# Mutating a helical minibinder against adenine deaminase

The surface of adenine deaminase covered by this binder comprised an aspartate-rich pocket, a rim of polar and charged loops, and an adjoining helical patch of leucine and aromatic side chains. All structures and effects described here are model-based predictions, untested by experiment.

Target sequence: MREFVMGLPKAELHVHVEGTIEPATAFALAARNGVRLPWATPDELAAAHDFADLQSFLDVYYAVMAVLCTPADFADVADAYLARAAAQGVRHVEMFFDPQAHVARGLPIETVIDGLYAATSTARERHGLTAGLILCMMRDRPVDDAAATLAAALPHVDKLVGVGLDSAEVGYPPGLFAQVFADARAAGLHVVAHAGEEGPAEYVWEAIRTLHVERVDHGLRSLEDPALVAHLVGTGLPLTVCPFSTVRLRGCDTLADHPVARMLRVGLNVSVHSDDPAYFGGYVGDNLDAVRETLGLTVAELQTLAANSFRSSFLPADAVQAHLRGLDEYVSARAQYSEG

Starting binder, 94 residues: MSERERLEEEFFELLRKVASWHSLRDLALEYIIIRQKGEERGLSPEEIYFEFLLSLMDKYPEEFREFRRRFTDEELFELFKEFSRRFMREVFGR

Co-folded model of the target and the binder:
Amino acid sequence: MREFVMGLPKAELHVHVEGTIEPATAFALAARNGVRLPWATPDELAAAHDFADLQSFLDVYYAVMAVLCTPADFADVADAYLARAAAQGVRHVEMFFDPQAHVARGLPIETVIDGLYAATSTARERHGLTAGLILCMMRDRPVDDAAATLAAALPHVDKLVGVGLDSAEVGYPPGLFAQVFADARAAGLHVVAHAGEEGPAEYVWEAIRTLHVERVDHGLRSLEDPALVAHLVGTGLPLTVCPFSTVRLRGCDTLADHPVARMLRVGLNVSVHSDDPAYFGGYVGDNLDAVRETLGLTVAELQTLAANSFRSSFLPADAVQAHLRGLDEYVSARAQYSEG
Amino acid sequence: MSERERLEEEFFELLRKVASWHSLRDLALEYIIIRQKGEERGLSPEEIYFEFLLSLMDKYPEEFREFRRRFTDEELFELFKEFSRRFMREVFGR
């Protein structure tokens, strides 16, 4: 069953590139850039991901980010992730990145964008998948900082698919960013936002009404508001859930408590993603297989989740339909998994 | 439990609640920003970590106002170290 899930054609629409950096990649980049890491081997860094306290986690994350110096470094990080995604049946990726943190380290924004774009623009040839970039704003930084970030990104708009909103939710309602998101839409960018992860269902409404989002990232707390659920079902507005992330961050106590099966069965356009896979113990296929086993998802329900991921993407309609046909063919050729 | 111990537990519960509103990635990205600035200023690793946790509190100034008045910087620093262990134990099951 795991083999079936890993091969199931899917799109990944909720992944943060900064959360994909594996120890082997960090060491290869450190060697290239002459950066000394505090660990002697990739296995030692992997062991350090067994964090004893918050400071040790932050120090690991900082040390890993410090190896990213040039466009080639960002290209290599994204390319390594795309290879792993392809091995788990991913056919299309729309990945998040947070330029504000890299610019604060002194990197020009074009270093980040051009590097990531070099990987996404060659993903078909290298990995057999298509990929796009969503520039996220850290919502708990000043709105003027987000406005300046968007302005700096506009010369590179042809390398981006959209703009998103992430970071701390509670106390930072989506409406604070209404003008930034209006400017992003005017530049031709799709817009998405994290909402309803820790913040209330009202923040999901606000993302819809004031930012005009085309997807809600997470959105689990929508379930607290029956009128919101009815609206989301009626419009088909996508929700991208990340089960391992939600359990790790205490959005639910255990994977058995995760509402993805309920969300699917009430008619929400929900799909499963990995968020920060290097830190939460698994990539998109691992997330999907774990919820399948724990929540008892059928092959038909798995197929619906995979189809939702393609329908929720920003691919042209003909590309979406081609992926849906490929998904149907994959499942039909493997009728033994449908409970023989 | 003493009045000071109750106050410290209230502080931990508030800080835990506030920190849980952030993903570990979000905390890490903010830490990168603060550490870069702190290193430019010649701050020690301990001073950088203290500034990071202060910055987290400063995002929620109404919630932390009484605690900022009641604890010295030295007391906050020690409470932050204990918080770091408690928070990660909850997140990673340690």
């Amino acid at each position: 069953m795991r083999e079936f899930v890993m091969g199931l054609p899917k799109a990944e629409l909720h992944v943060h590139v900064e959360g994909t950096i594996e120890p082997a990649t960090a060491f290869a980049l450190a060697a290239r850039n002459g950066v000394r890491l505090p660990w002697a081997t990739p296995d030692e860094l992997a062991a350090a991901h067994d964090f004893a306290d918050l400071q040790s986690f932050l120090d690991v994350y900082y040390a890993v980010m410090a190896v990213l110096c040039t466009p080639a470094d960002f290209a290599d990080v994204a390319d390594a992730y795309l290879a792993r995604a392809a091995a788990q049946g991913v056919r299309h990726v729309e990945m998040f990145f947070d330029p504000q943190a890299h610019v604060a380290r002194g990197l020009p924004i074009e270093t980040v964008i051009d590097g990531l774009y070099a990987a996404t623009s060659t993903a078909r040839e290298r990995h057999g998948l298509t990929a796009g970039l969503i520039l996220c704003m850290m919502r708990d930084r000043p709105v003027d900082d987000a406005a300046a970030t968007l302005a700096a990104a506009l010369p590179h708009v042809d390398k981006l698919v959209g703009v998103g909103l992430d970071s701390a939710e509670v106390g930072y309602p989506p409406g604070l960013f209404a003008q930034v998101f209006a400017d992003a839409r005017a530049a031709g960018l799709h817009v998405v936002a994290h909402a309803g992860e820790e913040g209330p269902a009202e923040y999901v409404w606000e993302a819809i009404r004031t930012l005009h989002v085309e997807r809600v990232d997470h959105g689990l707390r929508s379930l607290e508001d029956p009128a919101l659920v009815a609206h989301l079902v009626g419009t088909g507005l996508p929700l991208t859930v990340c089960p391992f992330s939600t359990v790790r961050l205490r959005g639910c106590d255990t994977l058995a408590d995760h509402p993805v099966a309920r969300m699917l069965r009430v008619g929400l356009n929900v799909s499963v993603h990995s968020d920060d896979p290097a830190y939460f113990g698994g990539y998109v296929g691992d997330n999907l297989d774990a919820v399948r086993e724990t929540l008892g998802l059928t092959v038909a329900e798995l197929q619906t989740l995979a189809a939702n991921s393609f329908r929720s993407s920003f691919l042209p309609a003909d590309a979406v339909q081609a992926h849906l046909r490929g998904l149907d063919e994959y499942v039909s050729a493997r009728a033994q998994y449908s409970e023989g | 439990m003493s009045e000071r111990e109750r106050l410290e537990e209230e502080f931990f519960e508030l800080l835990r609640k506030v920190a849980s509103w952030h993903s570990l990635r979000d905390l890490a990205l903010e830490y990168i920003i603060i550490r870069q600035k702190g290193e430019e200023r010649g701050l020690s690793p301990e001073e950088i970590y203290f500034e990071f946790l202060l910055s987290l509190m400063d995002k929620y100034p109404e919630e932390f106002r009484e605690f900022r008045r009641r604890f010295t910087d030295e007391e906050l620093f020690e409470l932050f170290k204990e918080f770091s262990r408690r928070f990660m134990r909850e997140v990673f099951g340690r």

At the outset, binder helix 2 lay across the site, with its Arg25 reaching target Asp98, Asp166 and Asp276. Binder helices 3 and 5 covered the patch around target Leu54 and Leu58. Each design was made from, and compared with, the best one so far, called the template.

## p.Arg25Glu

Our calculations indicated that p.Arg25Glu strongly disfavored complex formation. Binder Arg25 had hydrogen-bonded to target His16 and formed salt bridges with the pocket aspartates. With glutamate, the binder could not be placed reliably, probably because the pocket repelled the negative charge.

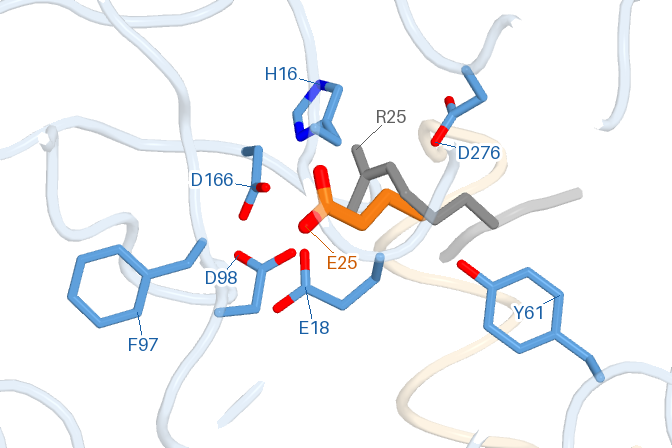
The p.Arg25Glu site on the earlier pose, with the old side chain gray, the new one orange, and target residues including Asp98, Asp166 and Asp276 blue. In every panel, a dashed line is a polar contact in that particular model; some don't hold up in repeat predictions, and the text doesn't count them.

## p.Trp21Arg + p.Asp26Ser

Following p.Trp21Arg + p.Asp26Ser, the target was predicted to be bound better than by the template. Binder Trp21 had rested on target Val170, which arginine only grazed. Binder Asp26 had sat near the like-charged target Asp166, whereas serine hydrogen-bonded to target Asp140 and Ser167. Relief of repulsion was a plausible cause, though this design did not separate the mutations. Both were carried forward.

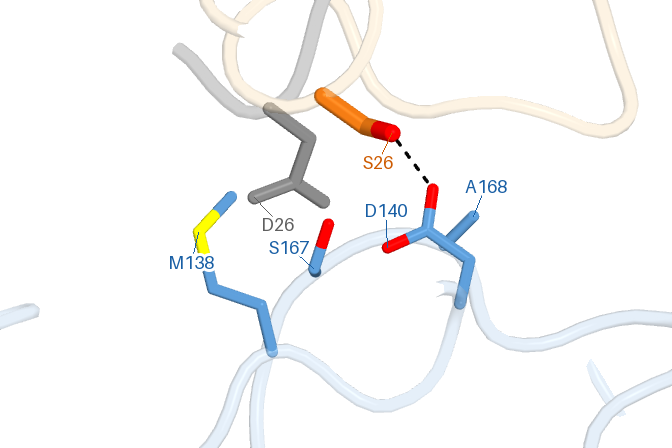
The p.Asp26Ser site with target Asp140 and Ser167.

## p.Arg25Met + p.Ser26Asn

For this binder, p.Arg25Met + p.Ser26Asn severely hindered predicted binding. No dependable pose remained, where binder Arg25 had paired with the pocket aspartates and Ser26 had hydrogen-bonded to the rim. Methionine cannot form salt bridges, but the larger asparagine may also have contributed.

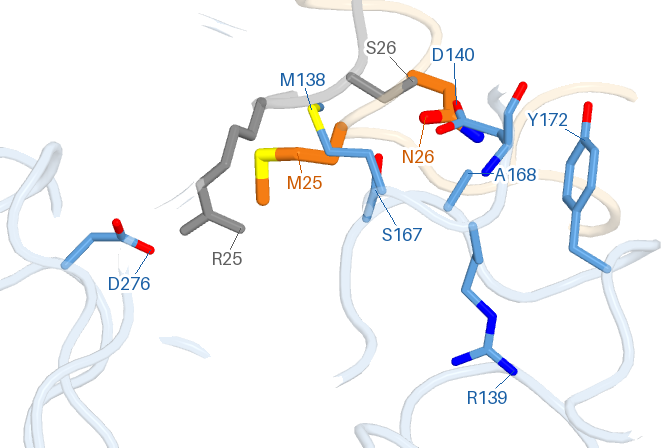
The p.Arg25Met + p.Ser26Asn sites on the earlier pose, with target Asp140, Ser167 and Asp276.

## p.Arg25Lys

The calculations showed p.Arg25Lys to be highly unfavorable for complex formation. Binder Arg25 had engaged target His16, Asp98, Asp275 and Asp276, while lysine gave no convincing arrangement. Positive charge alone was apparently insufficient; arginine's broad guanidinium group may be needed to span the carboxylates.

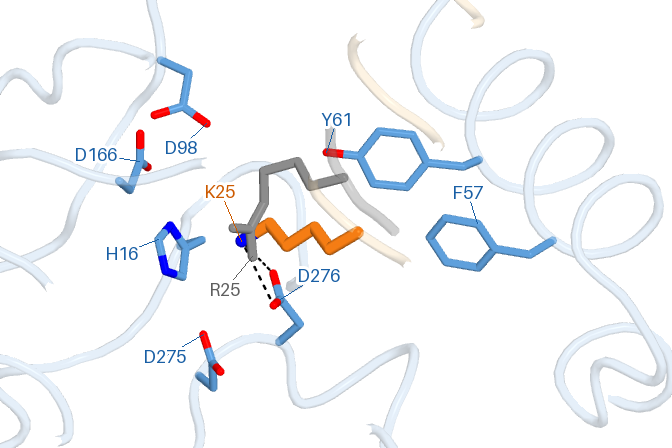
The p.Arg25Lys site with target His16, Asp98, Asp275 and Asp276.

## p.Ser23Leu

After p.Ser23Leu, the target was expected to be bound far worse than by the template. Binder Ser23, in the loop before helix 2, had lightly touched target Ser167 and Ala168. Leucine instead lay against target Glu197 and Leu249, and a bulky nonpolar group beside a carboxylate may have been costly.

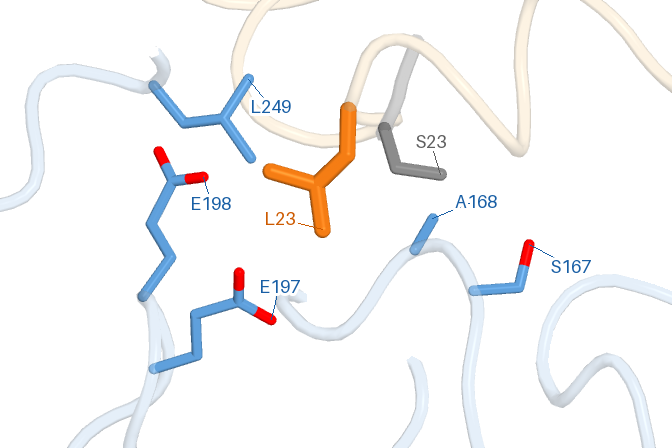
The p.Ser23Leu site with target Ser167, Glu197 and Leu249.

## p.His22Val

In the model, p.His22Val hindered binding. Binder His22 had only brushed target Asp140 and Ala168. Valine settled against Ala168, but distant binder Ser84 lost hydrogen bonds to the target backbone and binder Phe87 left target Leu54. A β-branched residue in this loop perhaps shifted how the binder sat.

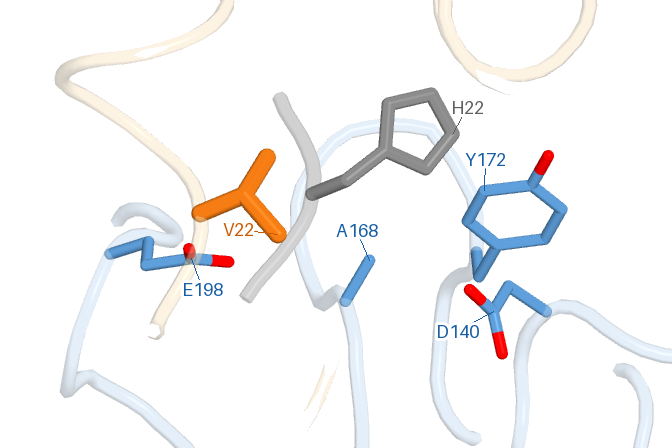
The p.His22Val site with target Asp140 and Ala168.

## p.Leu29Phe + p.Tyr49Phe

Our calculations indicated that p.Leu29Phe + p.Tyr49Phe favored complex formation. Binder Phe29 kept leucine's contacts with target Ala101 and Met138, though not with Arg141 in this model. On helix 3, binder Phe49 added target Leu54 to tyrosine's partners, Gln55 and Leu58. Either could have improved nonpolar packing, and both entered the template.

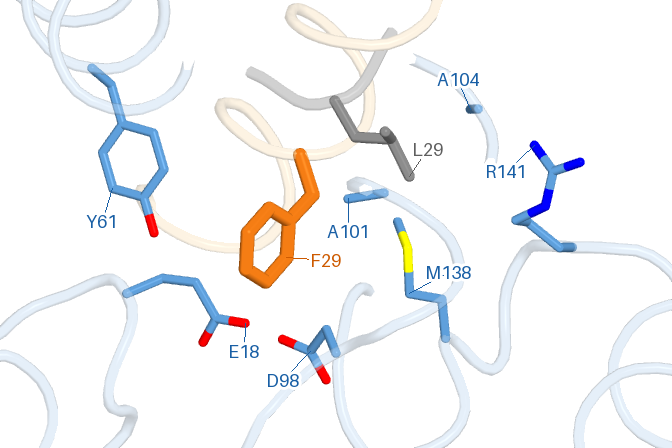
The p.Leu29Phe site with target Ala101, Ala104 and Met138.

## p.His22Tyr

Following p.His22Tyr, the target was predicted to be bound better than by the template, and the mutation was kept. Like histidine, binder Tyr22 made only glancing contact with target Asp140 or Ala168, so the contacts did not explain the gain.

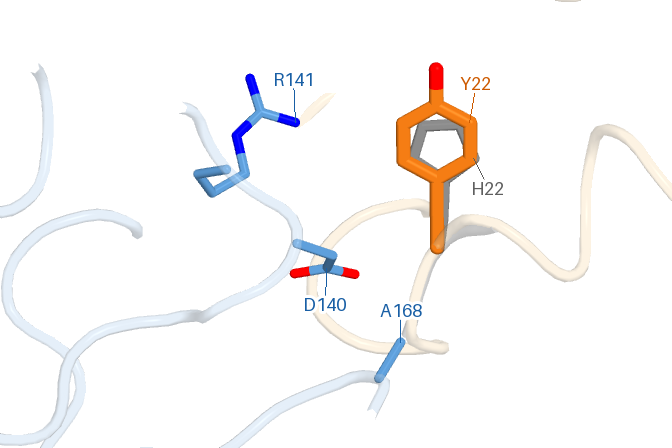
The p.His22Tyr site with target Asp140 and Ala168, the old binder overlaid on the new pose.

## p.Ser26Asp

For this binder, p.Ser26Asp greatly hindered modelled binding. Binder Ser26 had hydrogen-bonded to target Asp140, and aspartate left the binder's position uncertain. This supported the idea of repulsion at the acidic rim, although the starting design had docked with Asp26, so context seemed to matter.

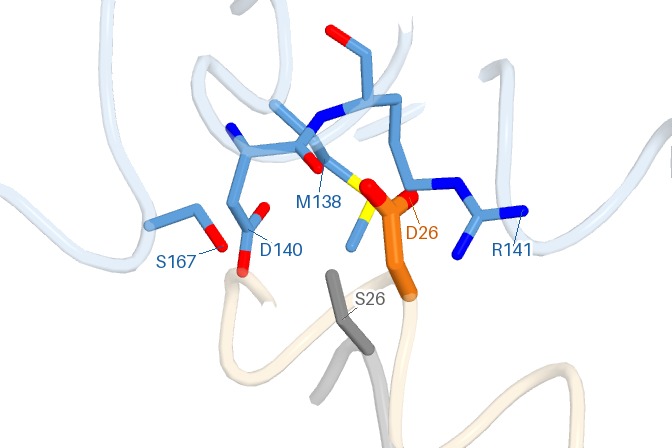
The p.Ser26Asp site on the earlier pose, with target Asp140 and Ser167.

## p.Ser84Asp + p.Met88Phe

By our calculations, p.Ser84Asp + p.Met88Phe strongly disfavored complex formation. On helix 5, binder Ser84 had hydrogen-bonded to the backbone of target Leu54 and Gln55, and binder Met88 had nestled against target Asp53, Leu54 and Phe57. No trustworthy complex emerged. Either the loss of the hydroxyl or a rigid ring replacing flexible methionine could have been responsible.

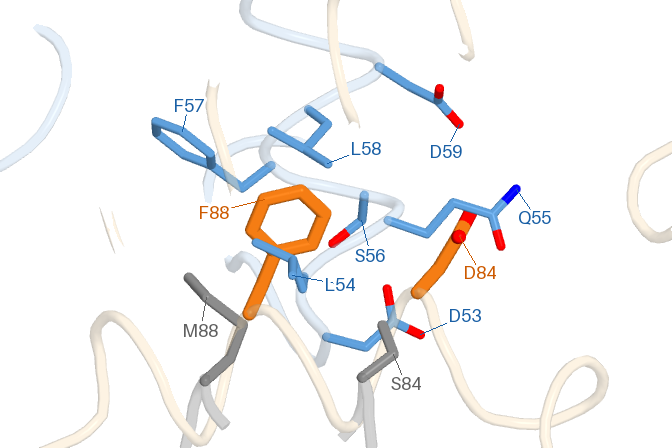
The p.Ser84Asp + p.Met88Phe sites on the earlier pose, with target Asp53, Leu54, Gln55 and Phe57.

## p.Phe83Ile + p.Phe87Ile

With p.Phe83Ile + p.Phe87Ile, the target was expected to be bound much worse than by the template. Binder Phe87 had leaned on target Leu54 and binder Phe83 had skimmed it, but neither isoleucine held a stable contact. The rings may have supplied reach, or supported the binder's own core.

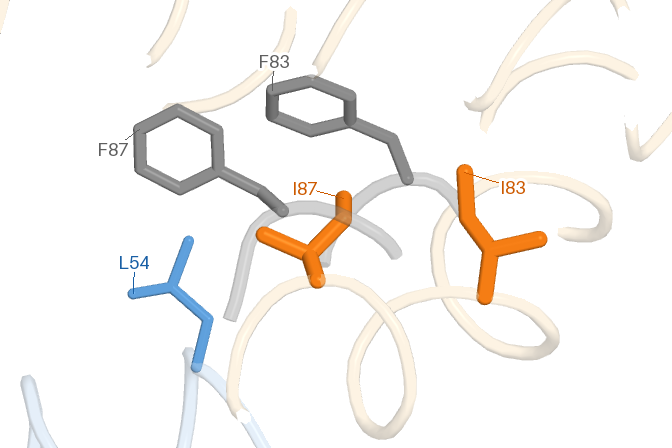
The p.Phe83Ile + p.Phe87Ile sites with target Leu54.

## p.Val91Tyr

For this binder, p.Val91Tyr was predicted to be roughly binding-neutral, and it was not kept. Tyrosine lay against target Arg248 and Leu249, which binder Val91 had scarcely reached. Binder Ser23 meanwhile lost its contacts with target Ser167 and Ala168, possibly offsetting any benefit.

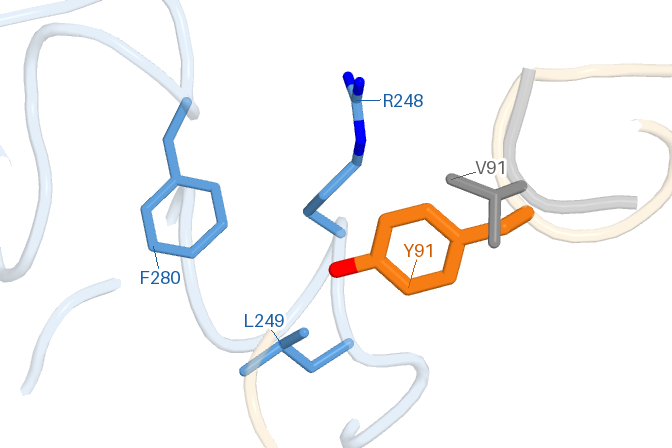
The p.Val91Tyr site with target Arg248, Leu249 and Phe280, the old binder overlaid on the new pose.

## p.Ser23Glu + p.Phe49Gln

Our calculations indicated that p.Ser23Glu + p.Phe49Gln disfavored complex formation. Binder Glu23 traded serine's hydrogen bond to target Ser167 for one to His218, but approached the like charges of target Glu197 and Asp275. Binder Gln49 retained target Gln55 and lost Leu54 and Leu58. Both repulsion and lost packing were plausible costs.

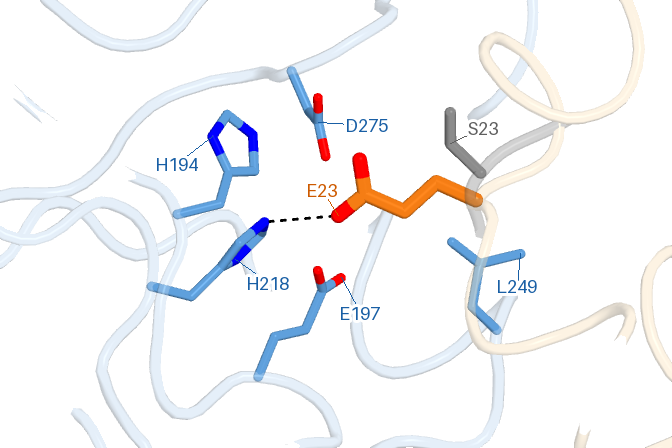
The p.Ser23Glu site with target Glu197, His218 and Asp275, the old binder overlaid on the new pose.

## p.Arg21Trp + p.Phe49Tyr

Following p.Arg21Trp + p.Phe49Tyr, the target was predicted to be bound about as well as by the template, which stayed unchanged. Binder Trp21 contacted target Val170 and Glu198 in place of a backbone hydrogen bond to Tyr172, while binder Tyr49 gave up target Leu54. Unless these reversions cancelled each other, the earlier paired gains probably owed more to binder Ser26 and Phe29.

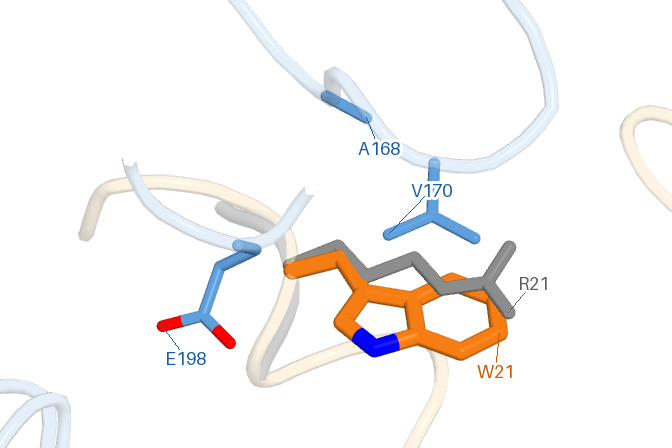
The p.Arg21Trp site with target Val170 and Glu198, the old binder overlaid on the new pose.

## p.Phe29Leu

On its own, p.Phe29Leu hindered computed binding. In this template, binder Phe29 had spanned target Gln100, Ala101, Ala104 and Arg141, whereas leucine met Asp98 and Met138. This reversion isolated a benefit of the ring, which presumably covered that surface more fully.

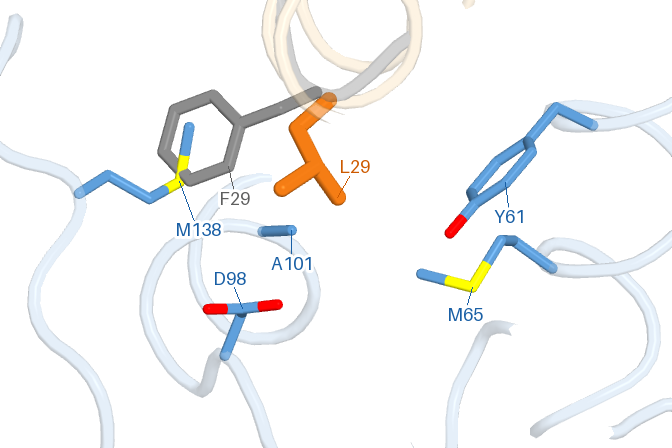
The p.Phe29Leu site with target Asp98, Ala101 and Met138, the old binder overlaid on the new pose.

## p.Phe49Thr

The calculations suggested that p.Phe49Thr disfavored complex formation. Binder Thr49 hydrogen-bonded to target Gln55 but lacked the ring's packing against Leu54 and Leu58. A polar bond apparently could not compensate for uncovering those leucines.

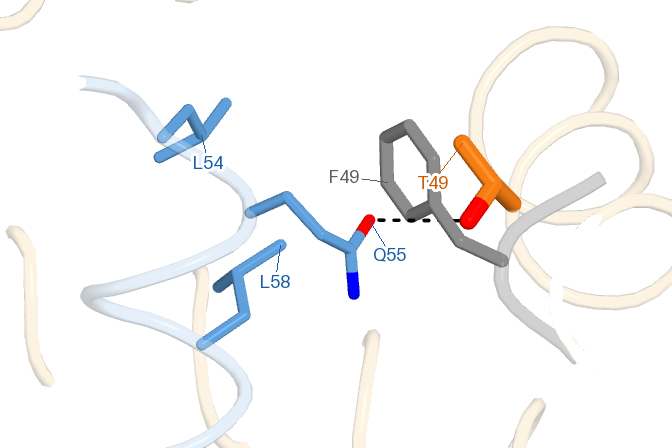
The p.Phe49Thr site with target Leu54, Gln55 and Leu58.

## p.Lys17Arg

After p.Lys17Arg, the target was predicted to be bound better than by the template, and the mutation was retained. Neither side chain on binder helix 1 touched the target consistently. Elsewhere, binder Arg25, Met88 and Phe92 gained contacts with target Met138, Phe51 and Phe280, respectively. The effect seemed indirect, and its cause was unclear.

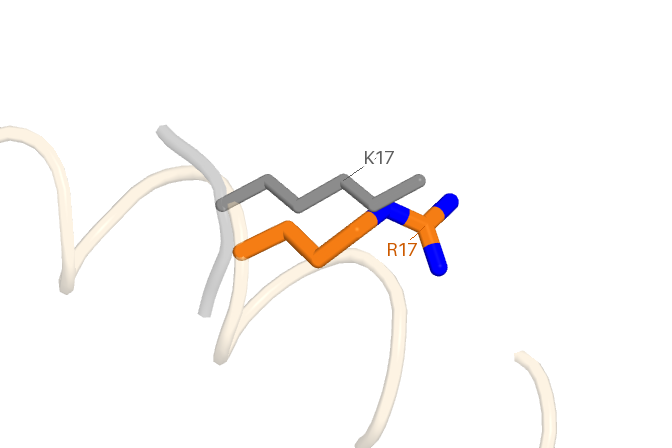
The p.Lys17Arg site, with no target residue near enough to draw.

## The resulting binder and what the target wants

The best design carried p.Lys17Arg + p.Trp21Arg + p.His22Tyr + p.Asp26Ser + p.Leu29Phe + p.Tyr49Phe. It was predicted to bind far better than the starting design, with a confidently modelled interface.

Final sequence: MSERERLEEEFFELLRRVASRYSLRSLAFEYIIIRQKGEERGLSPEEIFFEFLLSLMDKYPEEFREFRRRFTDEELFELFKEFSRRFMREVFGR

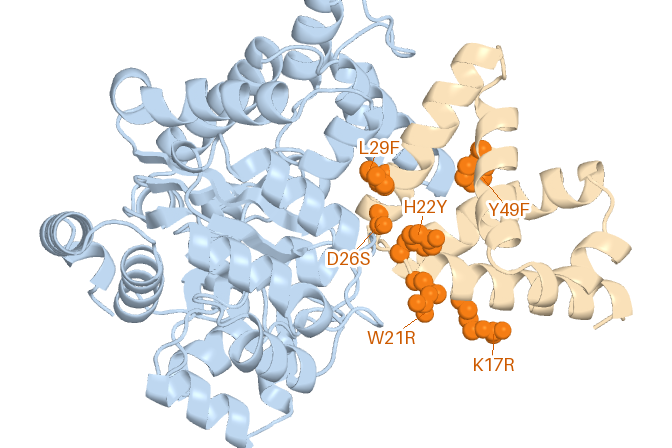
The whole final complex, with the target pale blue, the binder pale orange, and side chains differing from the start as orange spheres.

At the acidic pocket, the predictions favored arginine at binder position 25, where even lysine was no substitute, flanked by small, neutral serines at 23 and 26. They argued against acidic side chains in this stretch and against bulk at 23. At binder position 22, tyrosine was preferred to histidine, and histidine to valine. That benefit of tyrosine, like that of arginine at 17, had no clear structural explanation.

On the nonpolar surfaces, the predictions favored phenylalanine at binder position 29 and an aromatic ring at 49 over a smaller polar residue. They also favored keeping binder Phe83, Ser84, Phe87 and Met88 around target Leu54, although these were only changed in pairs. Binder Tyr31, Ile32 and Arg35 lay against target Tyr62 in both the first and final complexes, but were never varied. Binder positions 21 and 91 appeared more tolerant, and extra packing there brought no evident gain in predicted binding.